# Mutating a nanobody against a Lachnospiraceae XRE family transcriptional regulator

The starting design is a 126-residue nanobody that sits with all three CDR loops against an XRE family transcriptional regulator from Lachnospiraceae.

Starting design: QVQLVESGGGLVQAGDSLRLSCAASGRTDGIAIMAWFRQAPGKEREFVAAINLLEGSTYYADSVRGRFTISKDNAKNTVNLRMNSLKSEDTAIYYCAAGFIPDIGGREDEEYYNYWGQGTQVTVSS

Target: MVGKMPEFKDMLKYFRIKEGLSQSELAEKLGMSASRISMYEVGKREPDFESEEKIADFFNTDLNTLRGRDVETNSNKISDPDIRRIQRAREKMSEQEKSKMMKILEASFDDYFGDDFIDEDND

Predicted structure:
């Protein structure tokens, strides 16, 4: 066995045992079968997104942590390179400069800058 | 990022006891095994003891079995090594290590552990 970062199966077991739950008890609380939890923990089955969110919510954690990713987001790392560049630029700006930047963006892309929008990343 | 900090090392006489502690901090979610290794001058680093943080199982090298006790303190996120009946051959730098995969068969292999402390010196004079 080679040392490596944890996967969903490892994190599920970690959180379950940390809460003091058997596989059957966790299954009952999630509305799933004990066999399904067992298969998740041995890596024979992967959860779908809905199931994964339900599990993350139950343990009061986020999906990246549950997936075993290094999600210590130093400076709230964002995977899109262009967004990271913009974030770094804003960190160097005065409040006046930040406001000017937002005015330009809102004037150019106003369809995307309004009240809160529902994220449509279900593709 | 997990940081491991050892404490409790020092100079003692043969037959004495000593307690080492290792505190883990940072993003410790998923850490499921912690261990102590040691390295004597001129020797390769060797396994001393490990504890499975999920199940509480403990494992010991033959050279320390019956003399050393590894334990965990859940309230402080700390692992301890109580070393009794110390011998001069126990003189070494003791390293704390932590990993995510507590499977049997890899626990004595240094490459199994993802994080390491800086080490603490234990010197046993005769």
């Amino acid at each position: 066995m080679v040392g490596k970062m944890p996967e969903f199966k490892d994190m599920l077991k970690y959180f379950r045992i940390k809460e003091g739950l058997s596989q059957s008890e966790l299954a009952e609380k999630l509305g799933m079968s004990a066999s399904r939890i067992s298969m998740y923990e041995v890596g024979k089955r992967e959860p779908d997104f809905e199931s994964e969110e339900k599990i993350a919510d139950f343990f009061n954690t986020d999906l990246n942590t549950l997936r075993g990713r290094d999600v210590e987001t130093n400076s709230n790392k964002i995977s899109d390179p262009d967004i990271r560049r913009i974030q770094r630029a804003r960190e160097k700006m005065s409040e006046q400069e930040k406001s000017k930047m937002m005015k330009i963006l809102e004037a150019s892309f106003d369809d995307y800058f309004g009240d809160d929008f529902i994220d449509e990343d279900n593709d | 990022q997990v940081q491991l900090v050892e404490s409790g090392g020092g100079l003692v006489q043969a037959g004495d006891s000593l307690r080492l502690s290792c505190a883990a901090s940072g993003r410790t979610d998923g850490i499921a095994i912690m261990a102590w290794f040691r390295q004597a001058p001129g020797k390769e680093r060797e396994f001393v003891a490990a504890i499975n943080l999920l199940e509480g199982s403990t494992y010991y090298a033959d050279s320390v079995r019956g003399r050393f006790t590894i334990s965990k303190d859940n309230a402080k996120n700390t692992v301890n090594l109580r070393m009794n009946s110390l011998k001069s051959e126990d003189t070494a730098i003791y390293y704390c290590a932590a990993g995510f995969i507590p499977d049997i068969g890899g626990r004595e292999d240094e490459e199994y552990y993802n994080y390491w402390g800086q080490g603490t010196q234990v010197t046993v004079s005769s």

Numbering runs sequentially along each chain, without an antibody scheme. In CDR1, R27 rests on target V71 and E72, while D29 lies against target Y14 and F15 and forms a salt bridge with K18. L54 in CDR2 meets target Y14 and I17. In CDR3, F100 covers target M5 and P6, and I101 touches target D10. All structures and binding changes here are computed predictions, unconfirmed by measurement.

1. If I101V is built into the starting design, the target is predicted to find it an essentially unchanged partner. The smaller valine keeps target D10 and adds K4 and P6, and binder I104 and Y112 also engage target K4. Contacts with target V71 and M5 are lost elsewhere, perhaps offsetting these gains. I101 stays.

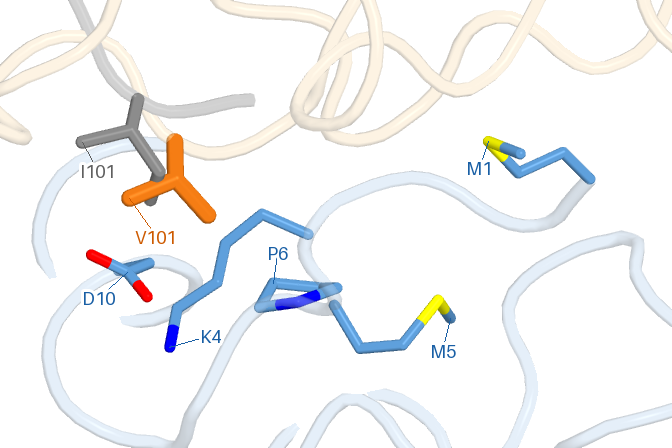
I101V near target K4, P6 and D10, with the old side chain gray, the new one orange and target residues blue. Dashes in these pictures mark polar contacts in a single prediction; the text counts only contacts that most of the models share.

2. Modeling suggests that, with F100L, the binder loses affinity. The phenyl ring lies on target M5 and P6, and leucine may cover that nonpolar surface less well, though the mutant cannot be placed reliably.

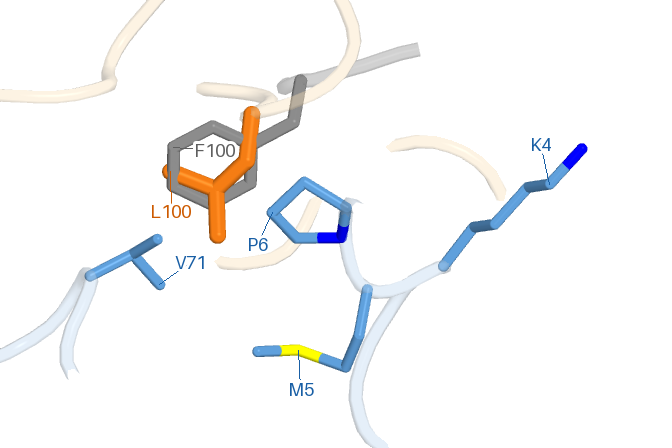
F100L beside target M5, P6 and V71.

3. L54M is likely detrimental to binding, relative to the starting design. Branched leucine may fit target Y14 and I17 better than flexible methionine, but there is no dependable mutant structure to check this against.

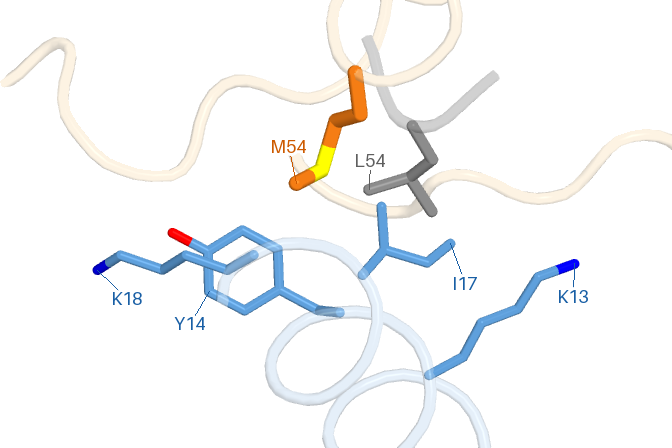
L54M beside target Y14 and I17.

4. With N114I, the target is expected to find the binder about as tight a partner. In CDR3, asparagine only grazes target K4 and M5, whereas isoleucine rests on G3 and M5. Binder F100 trades target M5 for V71, which binder R27 releases, so contact seems mostly redistributed. The mutation is not kept.

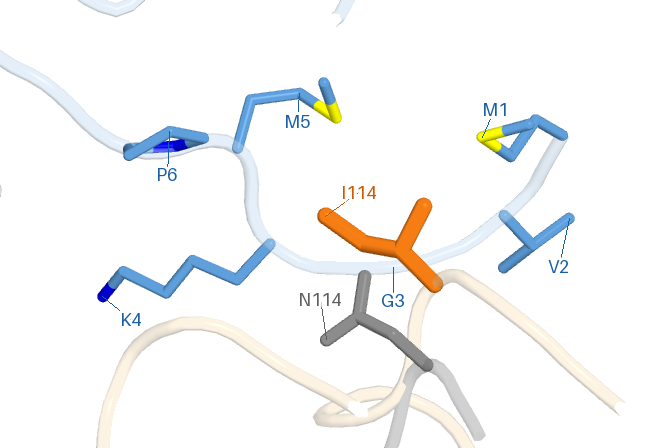
N114I near target G3, K4 and M5.

5. Modeling suggests that D29E and Y112D together increase affinity. E29 touches target F15 and T65, giving up Y14 and the K18 salt bridge, and binder R27 loses its packing against target V71. Position 112 in CDR3 just brushes target G3 before and after. These contacts do not explain the gain, and neither mutation can be credited alone. Both carry forward in the best design so far.

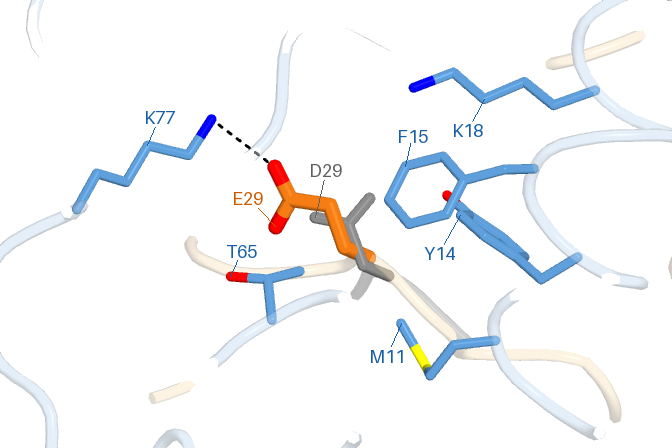
D29E among target Y14, F15, K18 and T65.

6. R27Y is likely neutral for binding, relative to the best design so far. Arginine here skims target T65, V71, N74 and K77, while tyrosine settles against K77 alone. New contacts elsewhere, including a salt bridge from binder E29 to target K18, bring no clear benefit. R27 stays.

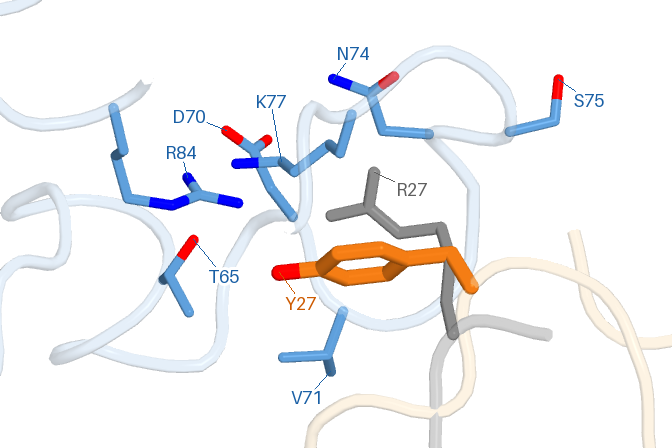
R27Y near target V71, N74 and K77.

7. If G30F is introduced, the target is predicted to find the binder a tighter partner. This CDR1 glycine hardly reaches target M11 and Y14, but phenylalanine contacts both, along with F15, T65 and V71. The ring plausibly fills a vacant, largely hydrophobic pocket. Binder E29 also gains a backbone hydrogen bond to target Y14 and a salt bridge with K18, and binder R27 reaches target T73. This becomes the best design so far.

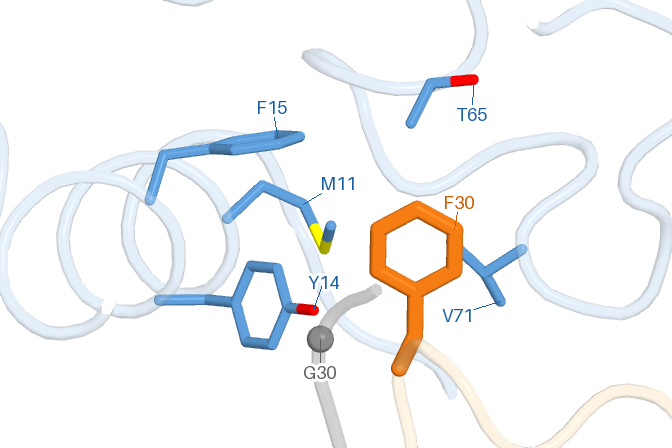
G30F among target M11, Y14, F15, T65 and V71.

8. In the model, L54F costs the binder a great deal of affinity. A rigid ring may be too bulky where leucine meets target Y14 and I17, although the mutant's placement is uncertain. Taken with L54M, this suggests that shape matters here as well as hydrophobicity.

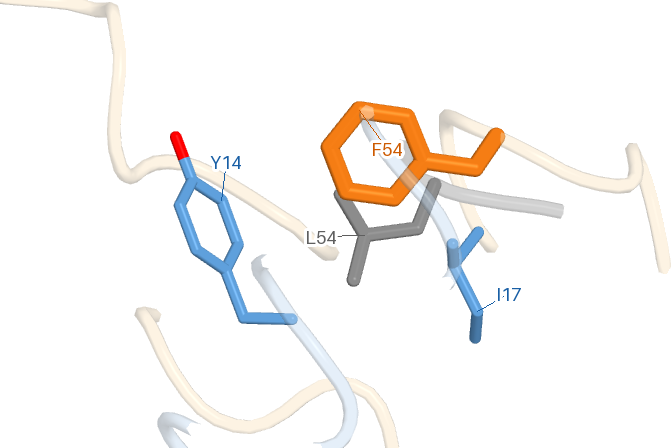
L54F beside target Y14 and I17.

9. N114L is likely to weaken binding relative to the best design so far. Asparagine now touches target G3 and hydrogen-bonds to the K4 backbone, whereas leucine keeps only G3. The salt bridge from binder E29 to target K18 also goes. Asparagine lacked that hydrogen bond when N114I was tried, which may explain why a nonpolar replacement was tolerated then.

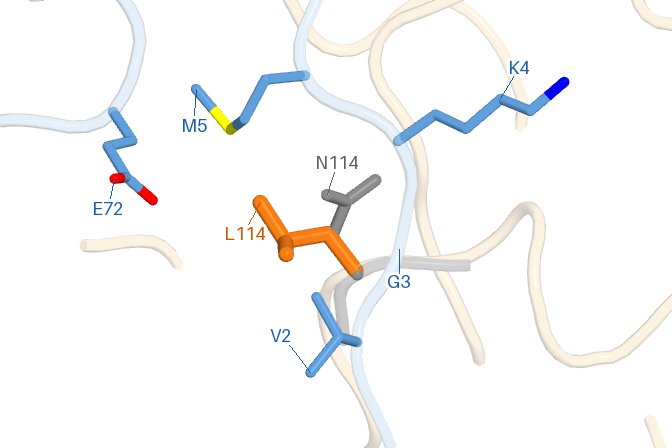
N114L near target G3 and K4.

10. With F30I, the target is expected to find the binder a much looser partner. No reliable arrangement emerges for the mutant. The shorter, beta-branched isoleucine probably cannot span the pocket from target M11, Y14 and F15 to T65 and V71.

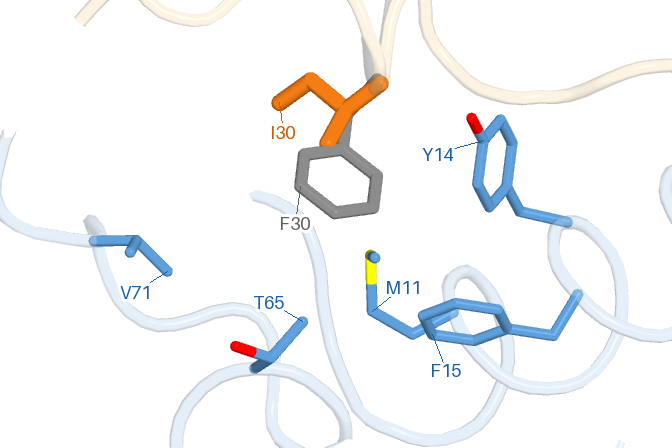
F30I among target M11, Y14, F15, T65 and V71.

11. Modeling suggests that affinity drops sharply upon F100W. By now F100 contacts target M5, P6, V71 and E72, linking two loop segments. Tryptophan cannot be positioned with confidence, but with leucine also disfavored, the site seems suited to phenylalanine's size and shape.

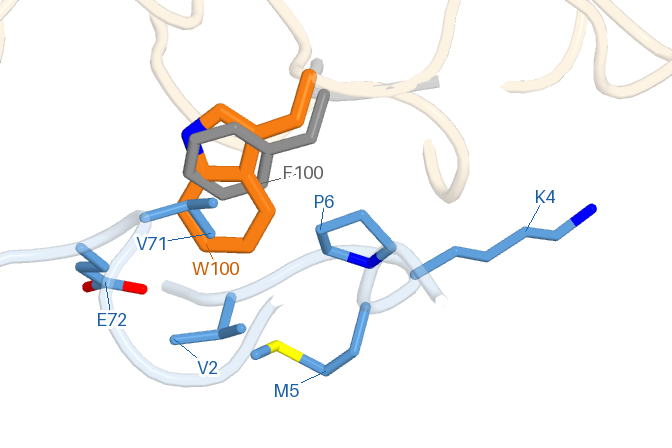
F100W among target M5, P6, V71 and E72.

12. R27Y, tried on the design that now carries F30, is likely beneficial for binding. Arginine touches target E72 and T73, while tyrosine lies along V71, E72, T73, N74 and K77. That wider coverage apparently outweighs a lost salt bridge between binder E29 and target K77. Only G30F separates this background from that of design 6, so F30 may position CDR1 where the tyrosine ring can lie against the target loop. This is the new best design so far.

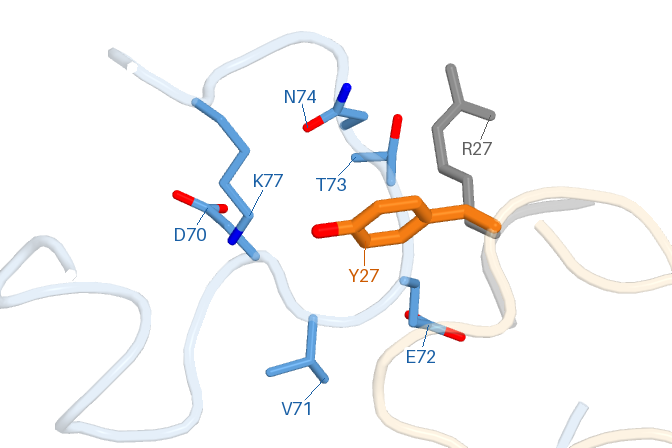
R27Y along target V71, E72, T73, N74 and K77.

13. If I101L and D112R are both introduced, the target is predicted to find the binder a looser partner. Leucine keeps isoleucine's contacts with target K4, P6 and D10. Arginine loses the packing and salt bridge that D112 now makes with target K4, and puts a positive charge near that lysine. The charge reversal is the likelier cause, though it is not tested alone.

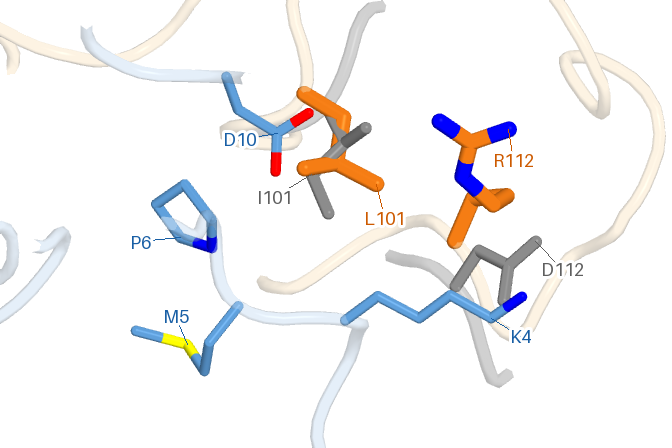
The I101L, D112R design near target K4, P6 and D10.

14. Modeling suggests that F30L with Y113N greatly reduces affinity. L30 holds target M11, Y14 and V71 but misses F15 and T65, and binder D112 no longer packs against target K4. Position 113 in CDR3 is peripheral with either side chain. An underfilled pocket is a plausible cause, but this pair cannot separate the two effects.

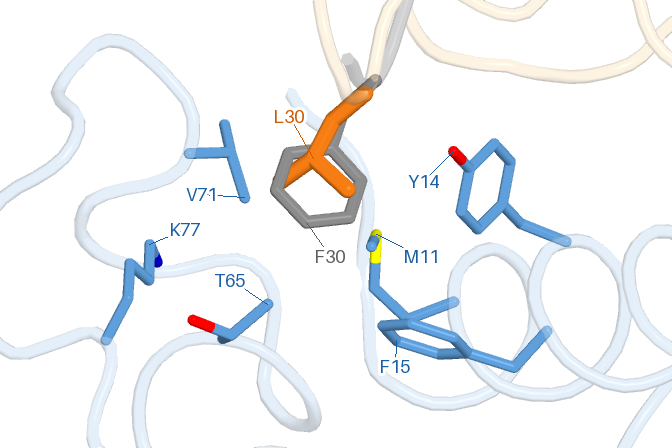
F30L among target M11, Y14, F15, T65 and V71.

15. Y27D is likely detrimental to binding, relative to the best design so far. Aspartate retains target E72, T73 and N74 and hydrogen-bonds to N74, but loses V71 and K77. Binder Y115 also loses its hydrogen bond and packing with target E72. A small acid seems a poor substitute for a broad ring, especially beside a glutamate.

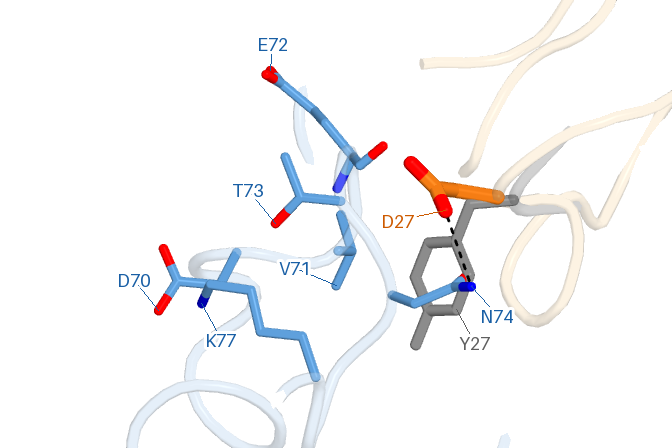
Y27D along target V71, E72, N74 and K77.

16. With Y27R and N114D, the target is expected to find the binder a far looser partner. The mutant's contacts cannot be assigned reliably. Y27R undoes the substitution favored in design 12, and aspartate may disturb asparagine's hydrogen bond to the target K4 backbone, but their shares of the loss are unknown.

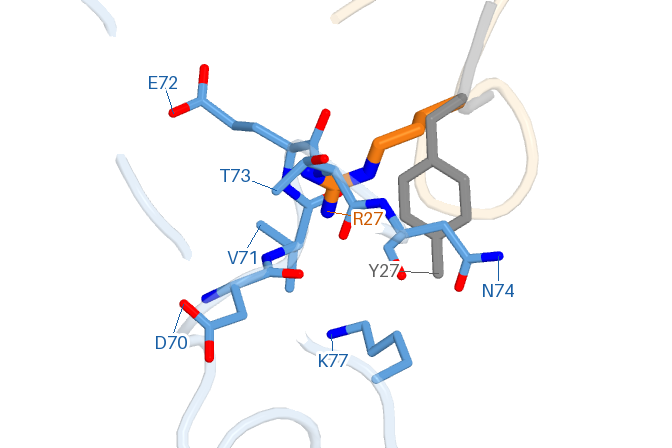
Y27R laid onto the earlier design's pose, near target V71, E72 and K77.

17. Modeling suggests that F30I, now alongside Y27, again causes a large loss of affinity. The mutant still has no trustworthy placement. Y27 apparently cannot compensate for removing the ring from the pocket around target Y14 and F15.

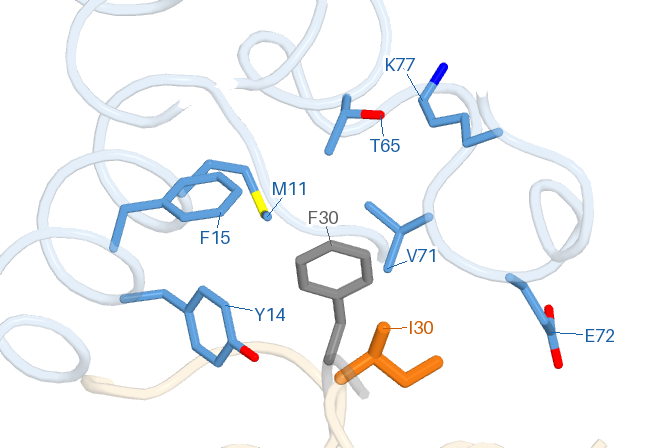
F30I near target M11, Y14, F15, T65 and V71.

18. F30L alone is likely to be strongly detrimental to binding. As in design 14, leucine misses target F15 and T65, and binder D112 loses its packing against target K4. The large predicted loss therefore does not require Y113N, supporting the idea that this pocket needs the reach of the ring.

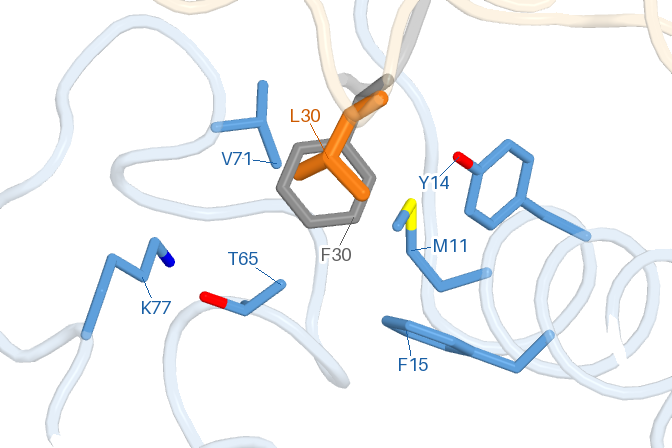
F30L beside target M11, Y14, F15, T65 and V71.

The best design overall is design 12, which carries R27Y, D29E, G30F and Y112D. It is predicted to bind far better than the starting design, and its interface is modeled with confidence.

Final design: QVQLVESGGGLVQAGDSLRLSCAASGYTEFIAIMAWFRQAPGKEREFVAAINLLEGSTYYADSVRGRFTISKDNAKNTVNLRMNSLKSEDTAIYYCAAGFIPDIGGREDEEDYNYWGQGTQVTVSS

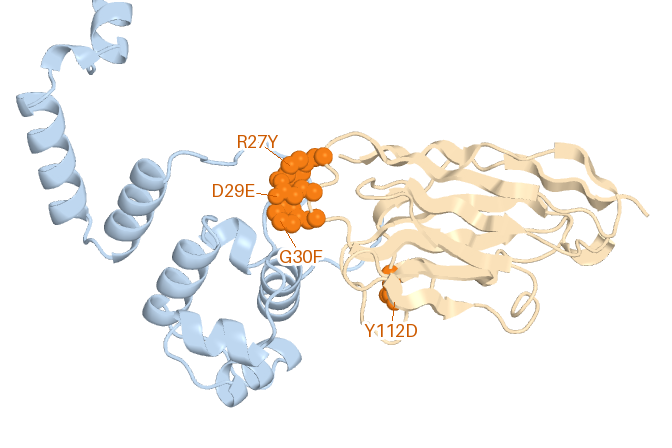
The final complex, with the target pale blue, the binder pale orange and side chains that differ from the start as orange spheres.

The predictions favor a binder built around three aromatic side chains. F30 fills the pocket of target M11, Y14, F15, T65 and V71. With F30 present, Y27 covers the target loop from V71 to K77, and F100 spans target M5, P6, V71 and E72. Branched aliphatic residues suit the flanking sites: leucine at 54 against target Y14 and K18, and isoleucine at 101, where valine does about as well in the starting design.

Around this core, the modeled interface favors complementary polar groups. Binder D112 pairs with target K4, and binder E55 and D103, neither of them varied, pair with target K13. Binder E29, N114 and Y115 hydrogen-bond to target Y14, K4 and E72, respectively.

The predictions argue against leucine or isoleucine at 30, aspartate at 27, leucine or tryptophan at 100, and methionine or phenylalanine at 54. They also disfavor leucine at 114 once asparagine makes its hydrogen bond and, less certainly, a positive charge at 112.